The starting design was a 67-residue minibinder that laid two helices against its target, a Uma2 family endonuclease from Clostridiaceae.

Target sequence: MEVKNLKPKVSLQEFNEFEKESDKPLEYINGYVYAKSFSSMAHNQIVTKINGEIQRQLRGKPCKVFSEQIEVILGENRVKPDVFIVCKQNDKFERIGQSFLTIPTIIFEVVSPSNASLDTVVKMDLYAKFGIREYNLVYQDGVIHKYILNEYGNYYFDKDYRKGEKYISSSMIGLTLDTEFIFEDLEF

Starting design: MTITERVTKEYREVFNEASKRGEKKEAKRLWFYFLLYMNAEGEEEKKYWRKKLKKYMKKLKKLFASQ

Backbone model:
Amino acid sequence: MEVKNLKPKVSLQEFNEFEKESDKPLEYINGYVYAKSFSSMAHNQIVTKINGEIQRQLRGKPCKVFSEQIEVILGENRVKPDVFIVCKQNDKFERIGQSFLTIPTIIFEVVSPSNASLDTVVKMDLYAKFGIREYNLVYQDGVIHKYILNEYGNYYFDKDYRKGEKYISSSMIGLTLDTEFIFEDLEF
Amino acid sequence: MTITERVTKEYREVFNEASKRGEKKEAKRLWFYFLLYMNAEGEEEKKYWRKKLKKYMKKLKKLFASQ
């Protein structure tokens, strides 16, 4: 069954204007504008913990981790992944203003019922098209699903990591996450 | 093994086979159904998406076996 898109397409210039007026972060994917949902407390804590775990492990390395509000440019598309890792290529980050042109190596998206929409489906295709090697879906009930870009440019579901298991990156040797820590104490 | 763990294992096998064969539309539809299953709220919605996903996986397994 195909999902119908009921919103009109807009130009990139129109998107930039909408973004100036929006009180929510916006994304621009294949001509369509998406507003990012307000984060729940659990969503925010998961993002914060993942970011912190990665930040500590990137010390002294030519990579940086960012969360939620930093824009990544993918051709004409504009995305703001929940957590992403970007690494220098030829000793530099490529950017336009405060937006990255350098393609992230790893993305984590924290999934909720409100963002299990069309934008999540189109992001899989988009990220594969632009060569993002590792794409992680993080479910708030305590599991990470790791997808790896294969040699044909399609994602492969490599492994799931449940609370208490050690997440191990396939794209960055030595990068791990303590899933017990990430998923503990999420009730408010 | 929980129901979700069993569904995830079957999904992984069928999704990876679709991906390996370059069946992009099929992999994308599998992804969509699985994502809706994983995010379903309440047993009725979870049962609905589990059924849709299982039916589609059965269709794809037949297709892959005939090639």
């Amino acid at each position: 069954m195909e999902v119908k898109n009921l919103k009109p397409k807009v130009s990139l210039q129109e998107f930039n204007e909408f973004e100036k007026e929006s009180d929510k972060p916006l994304e621009y994917i294949n001509g369509y504008v998406y507003a990012k949902s307000f984060s729940s407390m659990a969503h925010n804590q998961i993002v914060t913990k993942i970011n912190g775990e990665i930040q500590r492990q990137l010390r002294g390395k030519p990579c940086k981790v960012f969360s939620e509000q930093i824009e990544v440019i993918l051709g004409e598309n504009r995305v703001k992944p929940d957590v992403f890792i970007v690494c220098k290529q030829n000793d530099k980050f490529e950017r336009i203003g405060q937006s990255f042109l350098t393609i992230p190596t790893i993305i984590f998206e924290v999934v909720s019922p409100s963002n299990a929409s069309l934008d999540t489906v189109v992001k899989m295709d988009l990220y594969a098209k632009f060569g993002i090697r590792e794409y992680n879906l993080v479910y708030q009930d305590g599991v990470i699903h790791k997808y790896i870009l294969n040699e044909y440019g399609n994602y492969y579901f490599d492994k799931d990591y449940r609370k208490g298991e050690k997440y191990i990156s396939s794209s960055m040797i030595g990068l791990t996450l303590d899933t017990e820590f990430i998923f503990e104490d999420l009730e408010f | 093994m929980t129901i979700t763990e069993r569904v995830t294992k079957e999904y992984r096998e069928v999704f990876n086979e679709a991906s390996k064969r370059g069946e992009k539309k099929e992999a994308k539809r599998l992804w969509f159904y699985f994502l809706l299953y994983m995010n379903a709220e309440g047993e009725e919605e979870k049962k609905y998406w589990r059924k849709k996903l299982k039916k589609y996986m059965k269709k794809l397994k037949k297709l892959f076996a005939s090639q």

The binder's first helix ran along target strands bearing Tyr147, Phe157 and Arg162, and hydrogen-bonded to exposed backbone there. Its second helix covered a largely hydrophobic surface where the target helix carrying Val121 and Met124 met the strands. All structures and outcomes here were computed, with each effect judged at a predicted interface rather than measured.

## Arginine at position 31

Arginine in place of the binder's Trp31 left computed binding about level, so the starting design remained the working design. From the second helix, tryptophan had rested against the target's Val121, Met124, Tyr135, Leu137 and Tyr147. Arginine kept Val121 and Met124, adding a hydrogen bond to the Val121 backbone and a salt bridge to target Asp125, while binder Phe32, Leu35 and Asn39 lost some packing. The polar gains may have offset the hydrophobic losses.

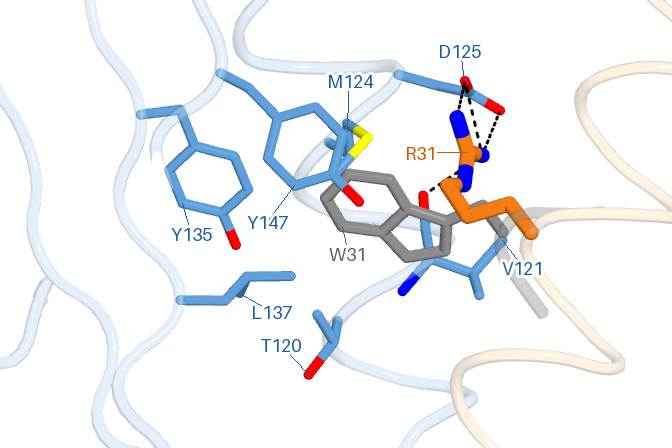
Binder Trp31 (gray) and its arginine replacement (orange), with target residues in blue, including Val121, Met124 and Asp125. Dashes in these pictures mark polar contacts in a single prediction; some don't hold up in repeat predictions, and the text doesn't count them.

## Asparagine at position 15

With asparagine in place of Phe15, in the binder's first helix, computed binding went down. The phenyl ring had lain against the target's Met124 and Tyr147, and the mutant could not be placed reliably on the target. A small polar amide was probably a poor partner for those large side chains.

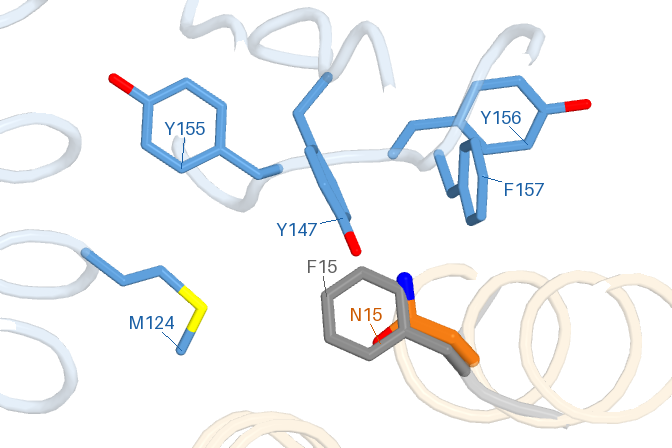
Asparagine in place of Phe15, overlaid on the working design's pose near target Met124 and Tyr147.

## Arginine at position 28

Arginine in place of the binder's Lys28 came out behind in the prediction. This second-helix lysine had formed a salt bridge with target Asp125. Although the charge was preserved, no dependable binding arrangement emerged, perhaps because the broad guanidinium group needs a different geometry from lysine's compact amine.

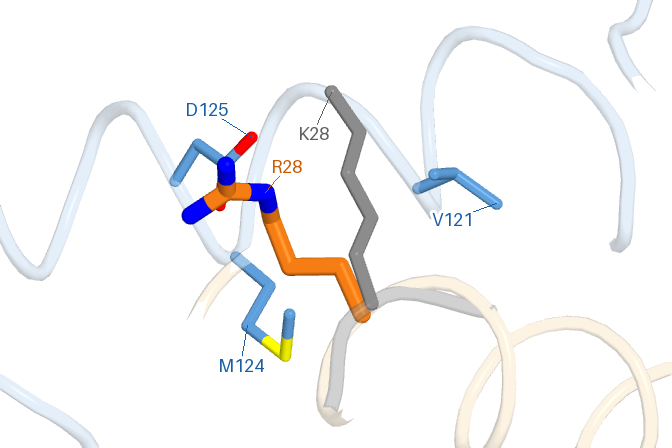
Arginine in place of Lys28, superimposed on the earlier pose beside target Val121, Met124 and Asp125.

## Phenylalanine at position 12

Computed binding fell with phenylalanine in place of the binder's Arg12. From the first helix, arginine had leaned on target Phe157 and hydrogen-bonded to the backbone of Phe157 and Asp158. A phenyl ring cannot donate such bonds, a plausible cost, though the mutant's position was too uncertain to confirm it.

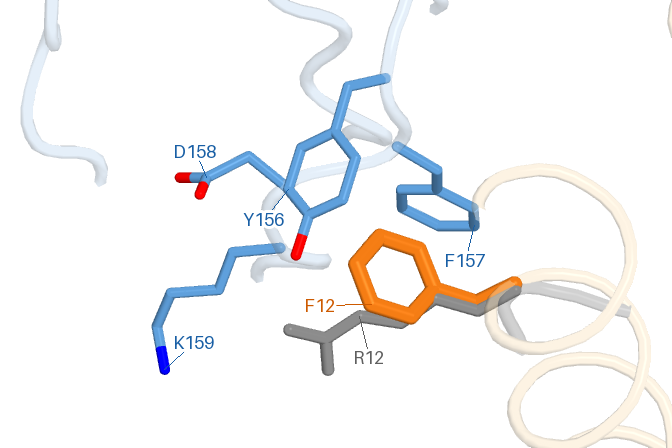
Phenylalanine in place of Arg12, laid onto the earlier pose near target Phe157 and Asp158.

## Leucine at position 11

The mutant with leucine in place of Tyr11 trailed the working design in the prediction. This first-helix tyrosine had done two jobs, touching target Phe157 and hydrogen-bonding to target Tyr147. Leucine offers neither an aromatic ring nor a hydroxyl, and either absence might explain why no convincing complex was found.

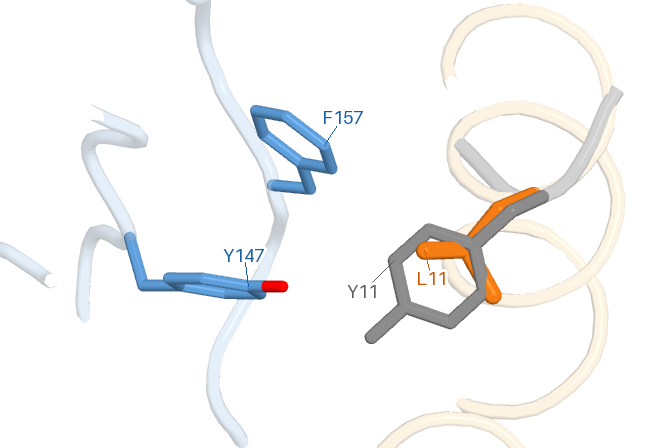
Leucine in place of Tyr11, overlaid on the earlier pose with target Tyr147 and Phe157.

## Histidine at position 8

Histidine in place of the binder's Thr8 lowered computed binding. Threonine had sat against target Phe157, a helical turn before binder Tyr11 and Arg12. The mutant's placement was unreliable, but an imidazole ring may have been too bulky where several side chains already shared one target residue.

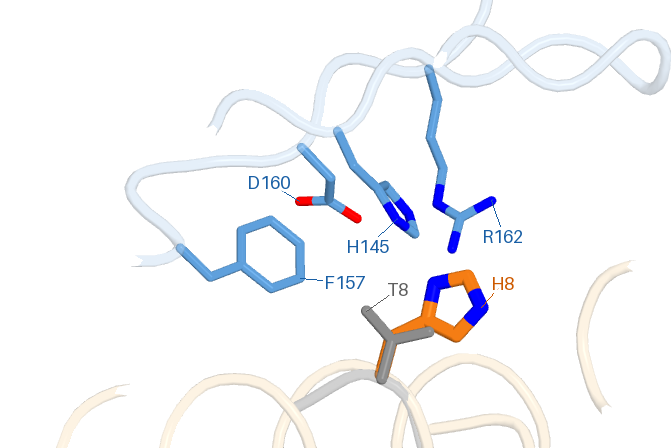
Histidine in place of Thr8, set on the earlier pose among target His145, Phe157, Asp160 and Arg162.

## Threonine at position 24

The prediction put threonine in place of the binder's Lys24 behind the working design. This second-helix lysine had only grazed target Asn154, yet the mutant had no well-defined seat on the target. So faint a contact did not explain the result.

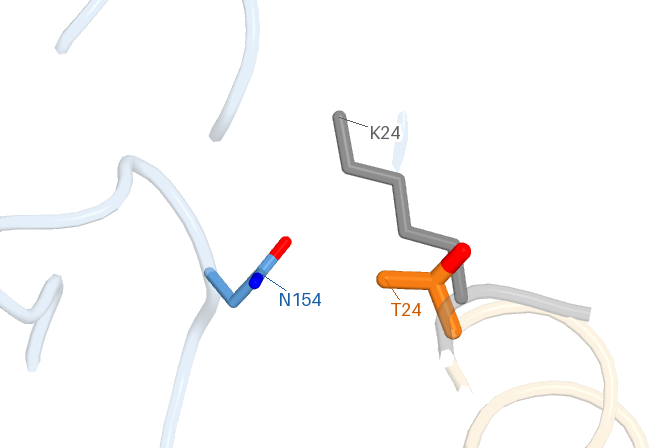
Threonine in place of Lys24, shown with target Asn154.

## Histidine at position 15

Histidine in place of the binder's Phe15 sent computed binding down. Phenylalanine's contacts with target Met124 and Tyr147 gave way to an uncertain arrangement. Histidine retained a flat ring but, like asparagine, was smaller and more polar, suggesting that aromatic character alone was insufficient here.

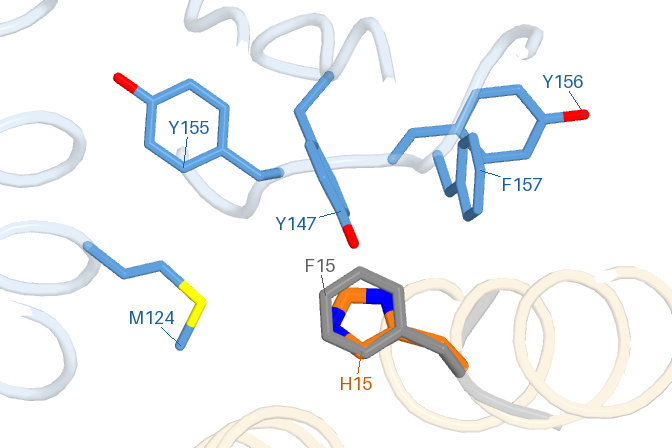
Histidine in place of Phe15, superimposed on the earlier pose near target Met124, Tyr147 and Tyr156.

## Tyrosine at position 5

With tyrosine in place of Glu5, the binder came out behind in the prediction. Near the start of the first helix, glutamate had made a salt bridge with target Arg162. The mutant yielded no trustworthy contacts, but a neutral ring was presumably no substitute for that pairing of opposite charges.

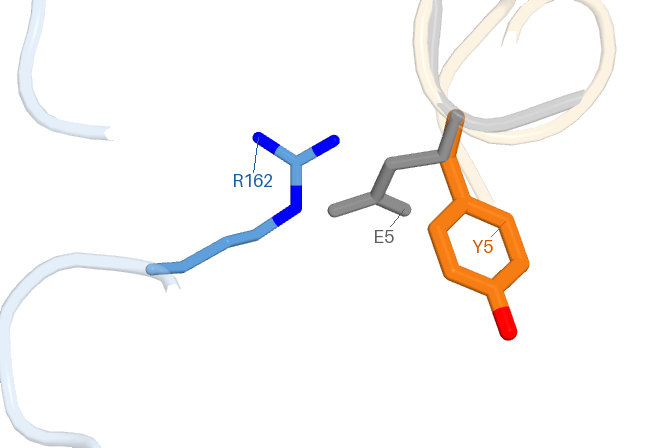
Tyrosine in place of Glu5, laid onto the earlier pose beside target Arg162.

## Tyrosine at position 15

Computed binding dropped with tyrosine in place of the binder's Phe15. The edit merely added a hydroxyl to the ring that had met target Met124 and Tyr147, yet the mutant could not be positioned with confidence. Together with asparagine and histidine, it suggested that this site disfavored polar groups, whatever the size of the side chain.

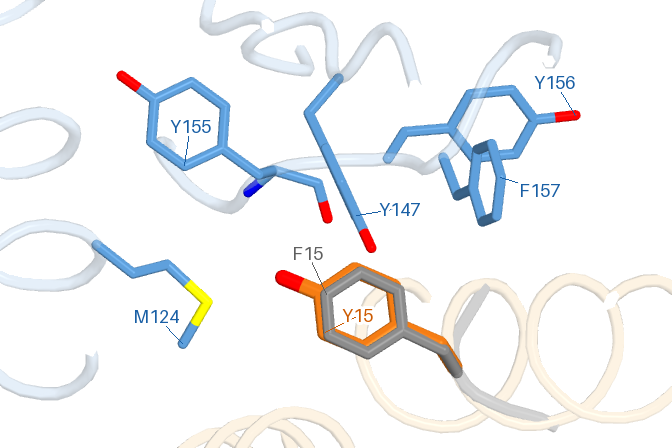
Tyrosine in place of Phe15, overlaid on the earlier pose with target Met124, Tyr147 and Phe157.

## Isoleucine at position 34

Isoleucine in place of the binder's Phe34 fell behind in the prediction. The second-helix phenylalanine had rested on target His145, whereas the mutant's fit remained unresolved. Both side chains are hydrophobic, so the difference may have lain in the ring's longer reach and flat face.

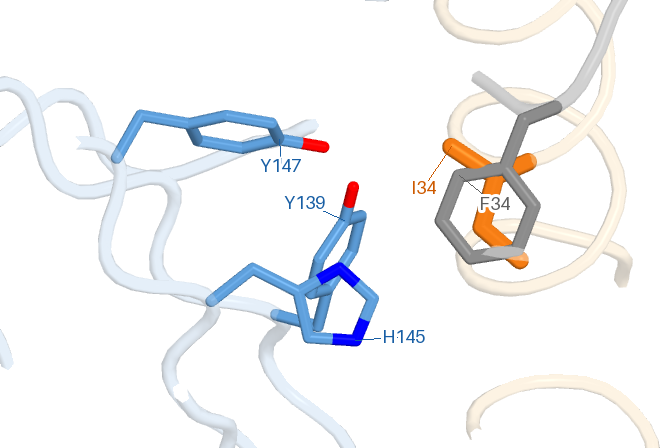
Isoleucine in place of Phe34, shown with target Tyr139, His145 and Tyr147.

## Histidine at position 41

Histidine in place of the binder's Glu41 made little difference to computed binding and was not kept. Glutamate, in a loop, had touched target Pro113. Histidine found no lasting partner, and binder Asn39 lost contact with target Ala116, which suggested that these peripheral contacts contributed little.

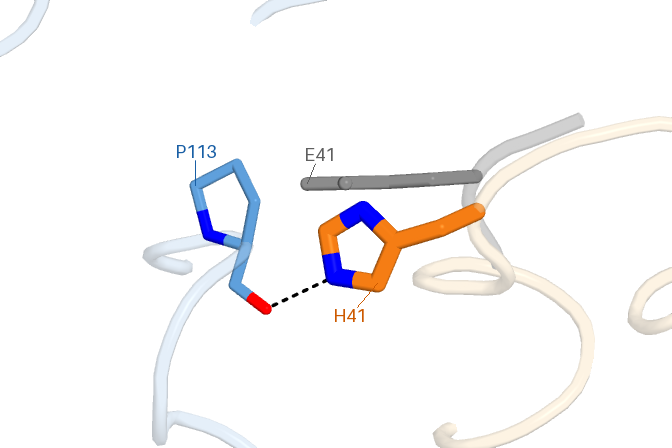
Histidine in place of Glu41, shown with target Pro113.

## Tyrosine at position 12

With tyrosine in place of the binder's Arg12, computed binding went down. No reliable complex emerged to show whether its hydroxyl could replace arginine's hydrogen bonds to the backbone of target Phe157 and Asp158. As with phenylalanine, a rigid ring seemed less suited to this strand than a long, flexible, charged side chain.

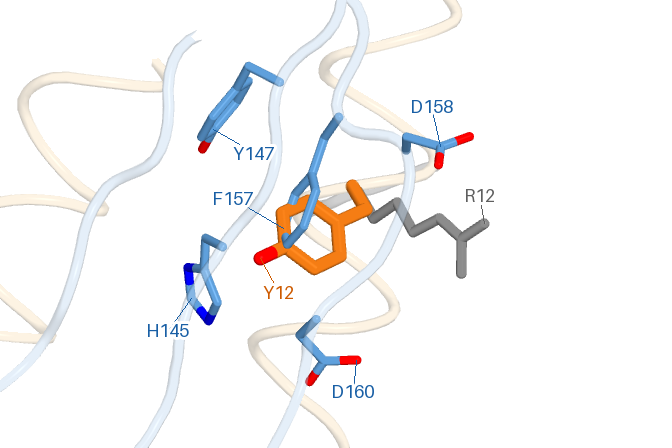
Tyrosine in place of Arg12, set on the earlier pose near target Phe157, Asp158 and Asp160.

## Phenylalanine at position 31

Phenylalanine in place of the binder's Trp31 came out far ahead in the prediction, and this mutant became the working design. The smaller ring kept the target's Val121, Met124, Leu137 and Tyr147, gave up Tyr135 and gained Thr120. Nearby, target Ser117 picked up packing from binder Leu35 and a hydrogen bond from binder Asn39. Binder Phe15, Lys28 and Asn39 lost their packing against target Met124, Asp125 and Ala116, respectively.

A compact nonpolar ring probably fitted this hydrophobic patch better than either tryptophan or arginine, letting the second helix settle toward Ser117.

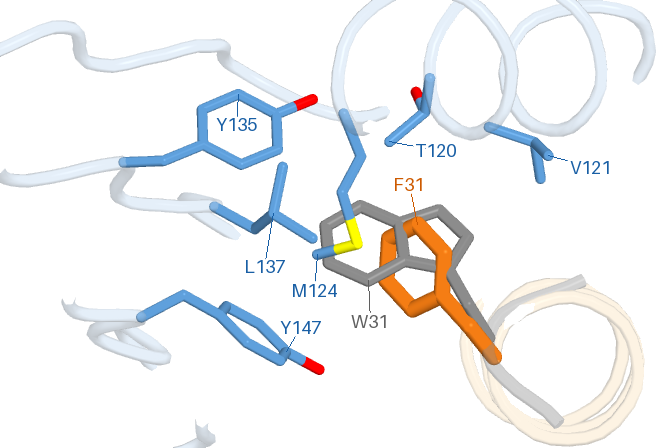
Phenylalanine in place of Trp31, among target Thr120, Val121, Met124, Tyr135, Leu137 and Tyr147.

## Glutamate at position 36

Computed binding went up with glutamate in place of the binder's Leu36, and the edit joined Phe31 in the working design. From the second helix, leucine had touched target Ser117, and glutamate kept that contact while adding a hydrogen bond. Binder Lys28 regained its packing against target Asp125, while binder Leu35 left target Tyr139 and binder Asn39 lost its bond to Ser117. The serine thus changed partners, and a carboxylate may have suited its hydroxyl better than a neutral amide had.

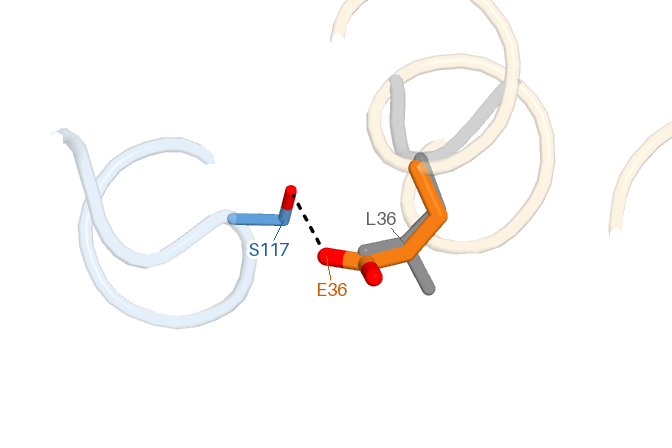
Glutamate in place of Leu36, beside target Ser117.

## What the predictions favored

The best design overall carried phenylalanine in place of Trp31 and glutamate in place of Leu36. It came out far ahead of the start in the prediction, with a confidently modelled interface.

Final design: MTITERVTKEYREVFNEASKRGEKKEAKRLFFYFLEYMNAEGEEEKKYWRKKLKKYMKKLKKLFASQ

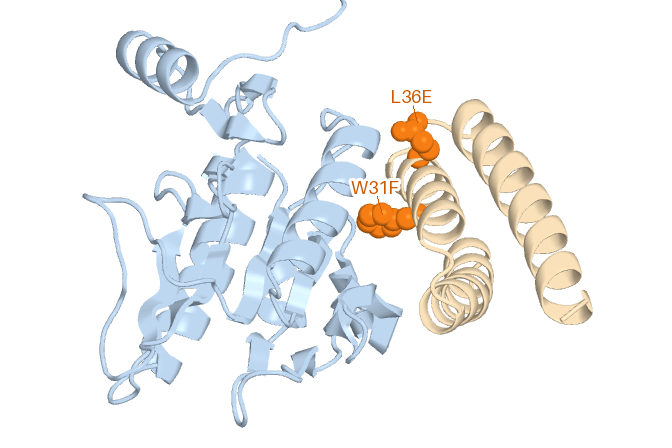
The whole final complex, with the target pale blue, the binder pale orange, and the edited side chains Phe31 and Glu36 as orange spheres.

Along the target's strands, the predictions favored a first helix with an acid at position 5 for Arg162, a small side chain at 8 beside Phe157, tyrosine at 11 to hydrogen-bond with Tyr147, and a nonpolar phenyl ring at 15. Arginine was preferred at 12, although in the final complex it kept only its packing against target Phe157. Binder Asn16 and Ser19 hydrogen-bonded to the target's backbone but were never varied.

On the binder's second helix, the predictions favored phenylalanine at 31 above all, seated in the hydrophobic patch around target Val121, Met124 and Leu137. They also favored lysine at 28, an aromatic ring at 34 and a hydrogen-bond acceptor such as glutamate at 36, facing the target's Asp125, His145 and Ser117, respectively.

The edits to avoid, by the same predictions, were polar groups at binder position 15, aromatic rings at 5, 8 or 12, and aliphatic substitutes at 11 or 34. Even arginine at 28 and threonine at the lightly engaged position 24 lowered computed binding, so neither chemical similarity nor sparse contact made an edit safe.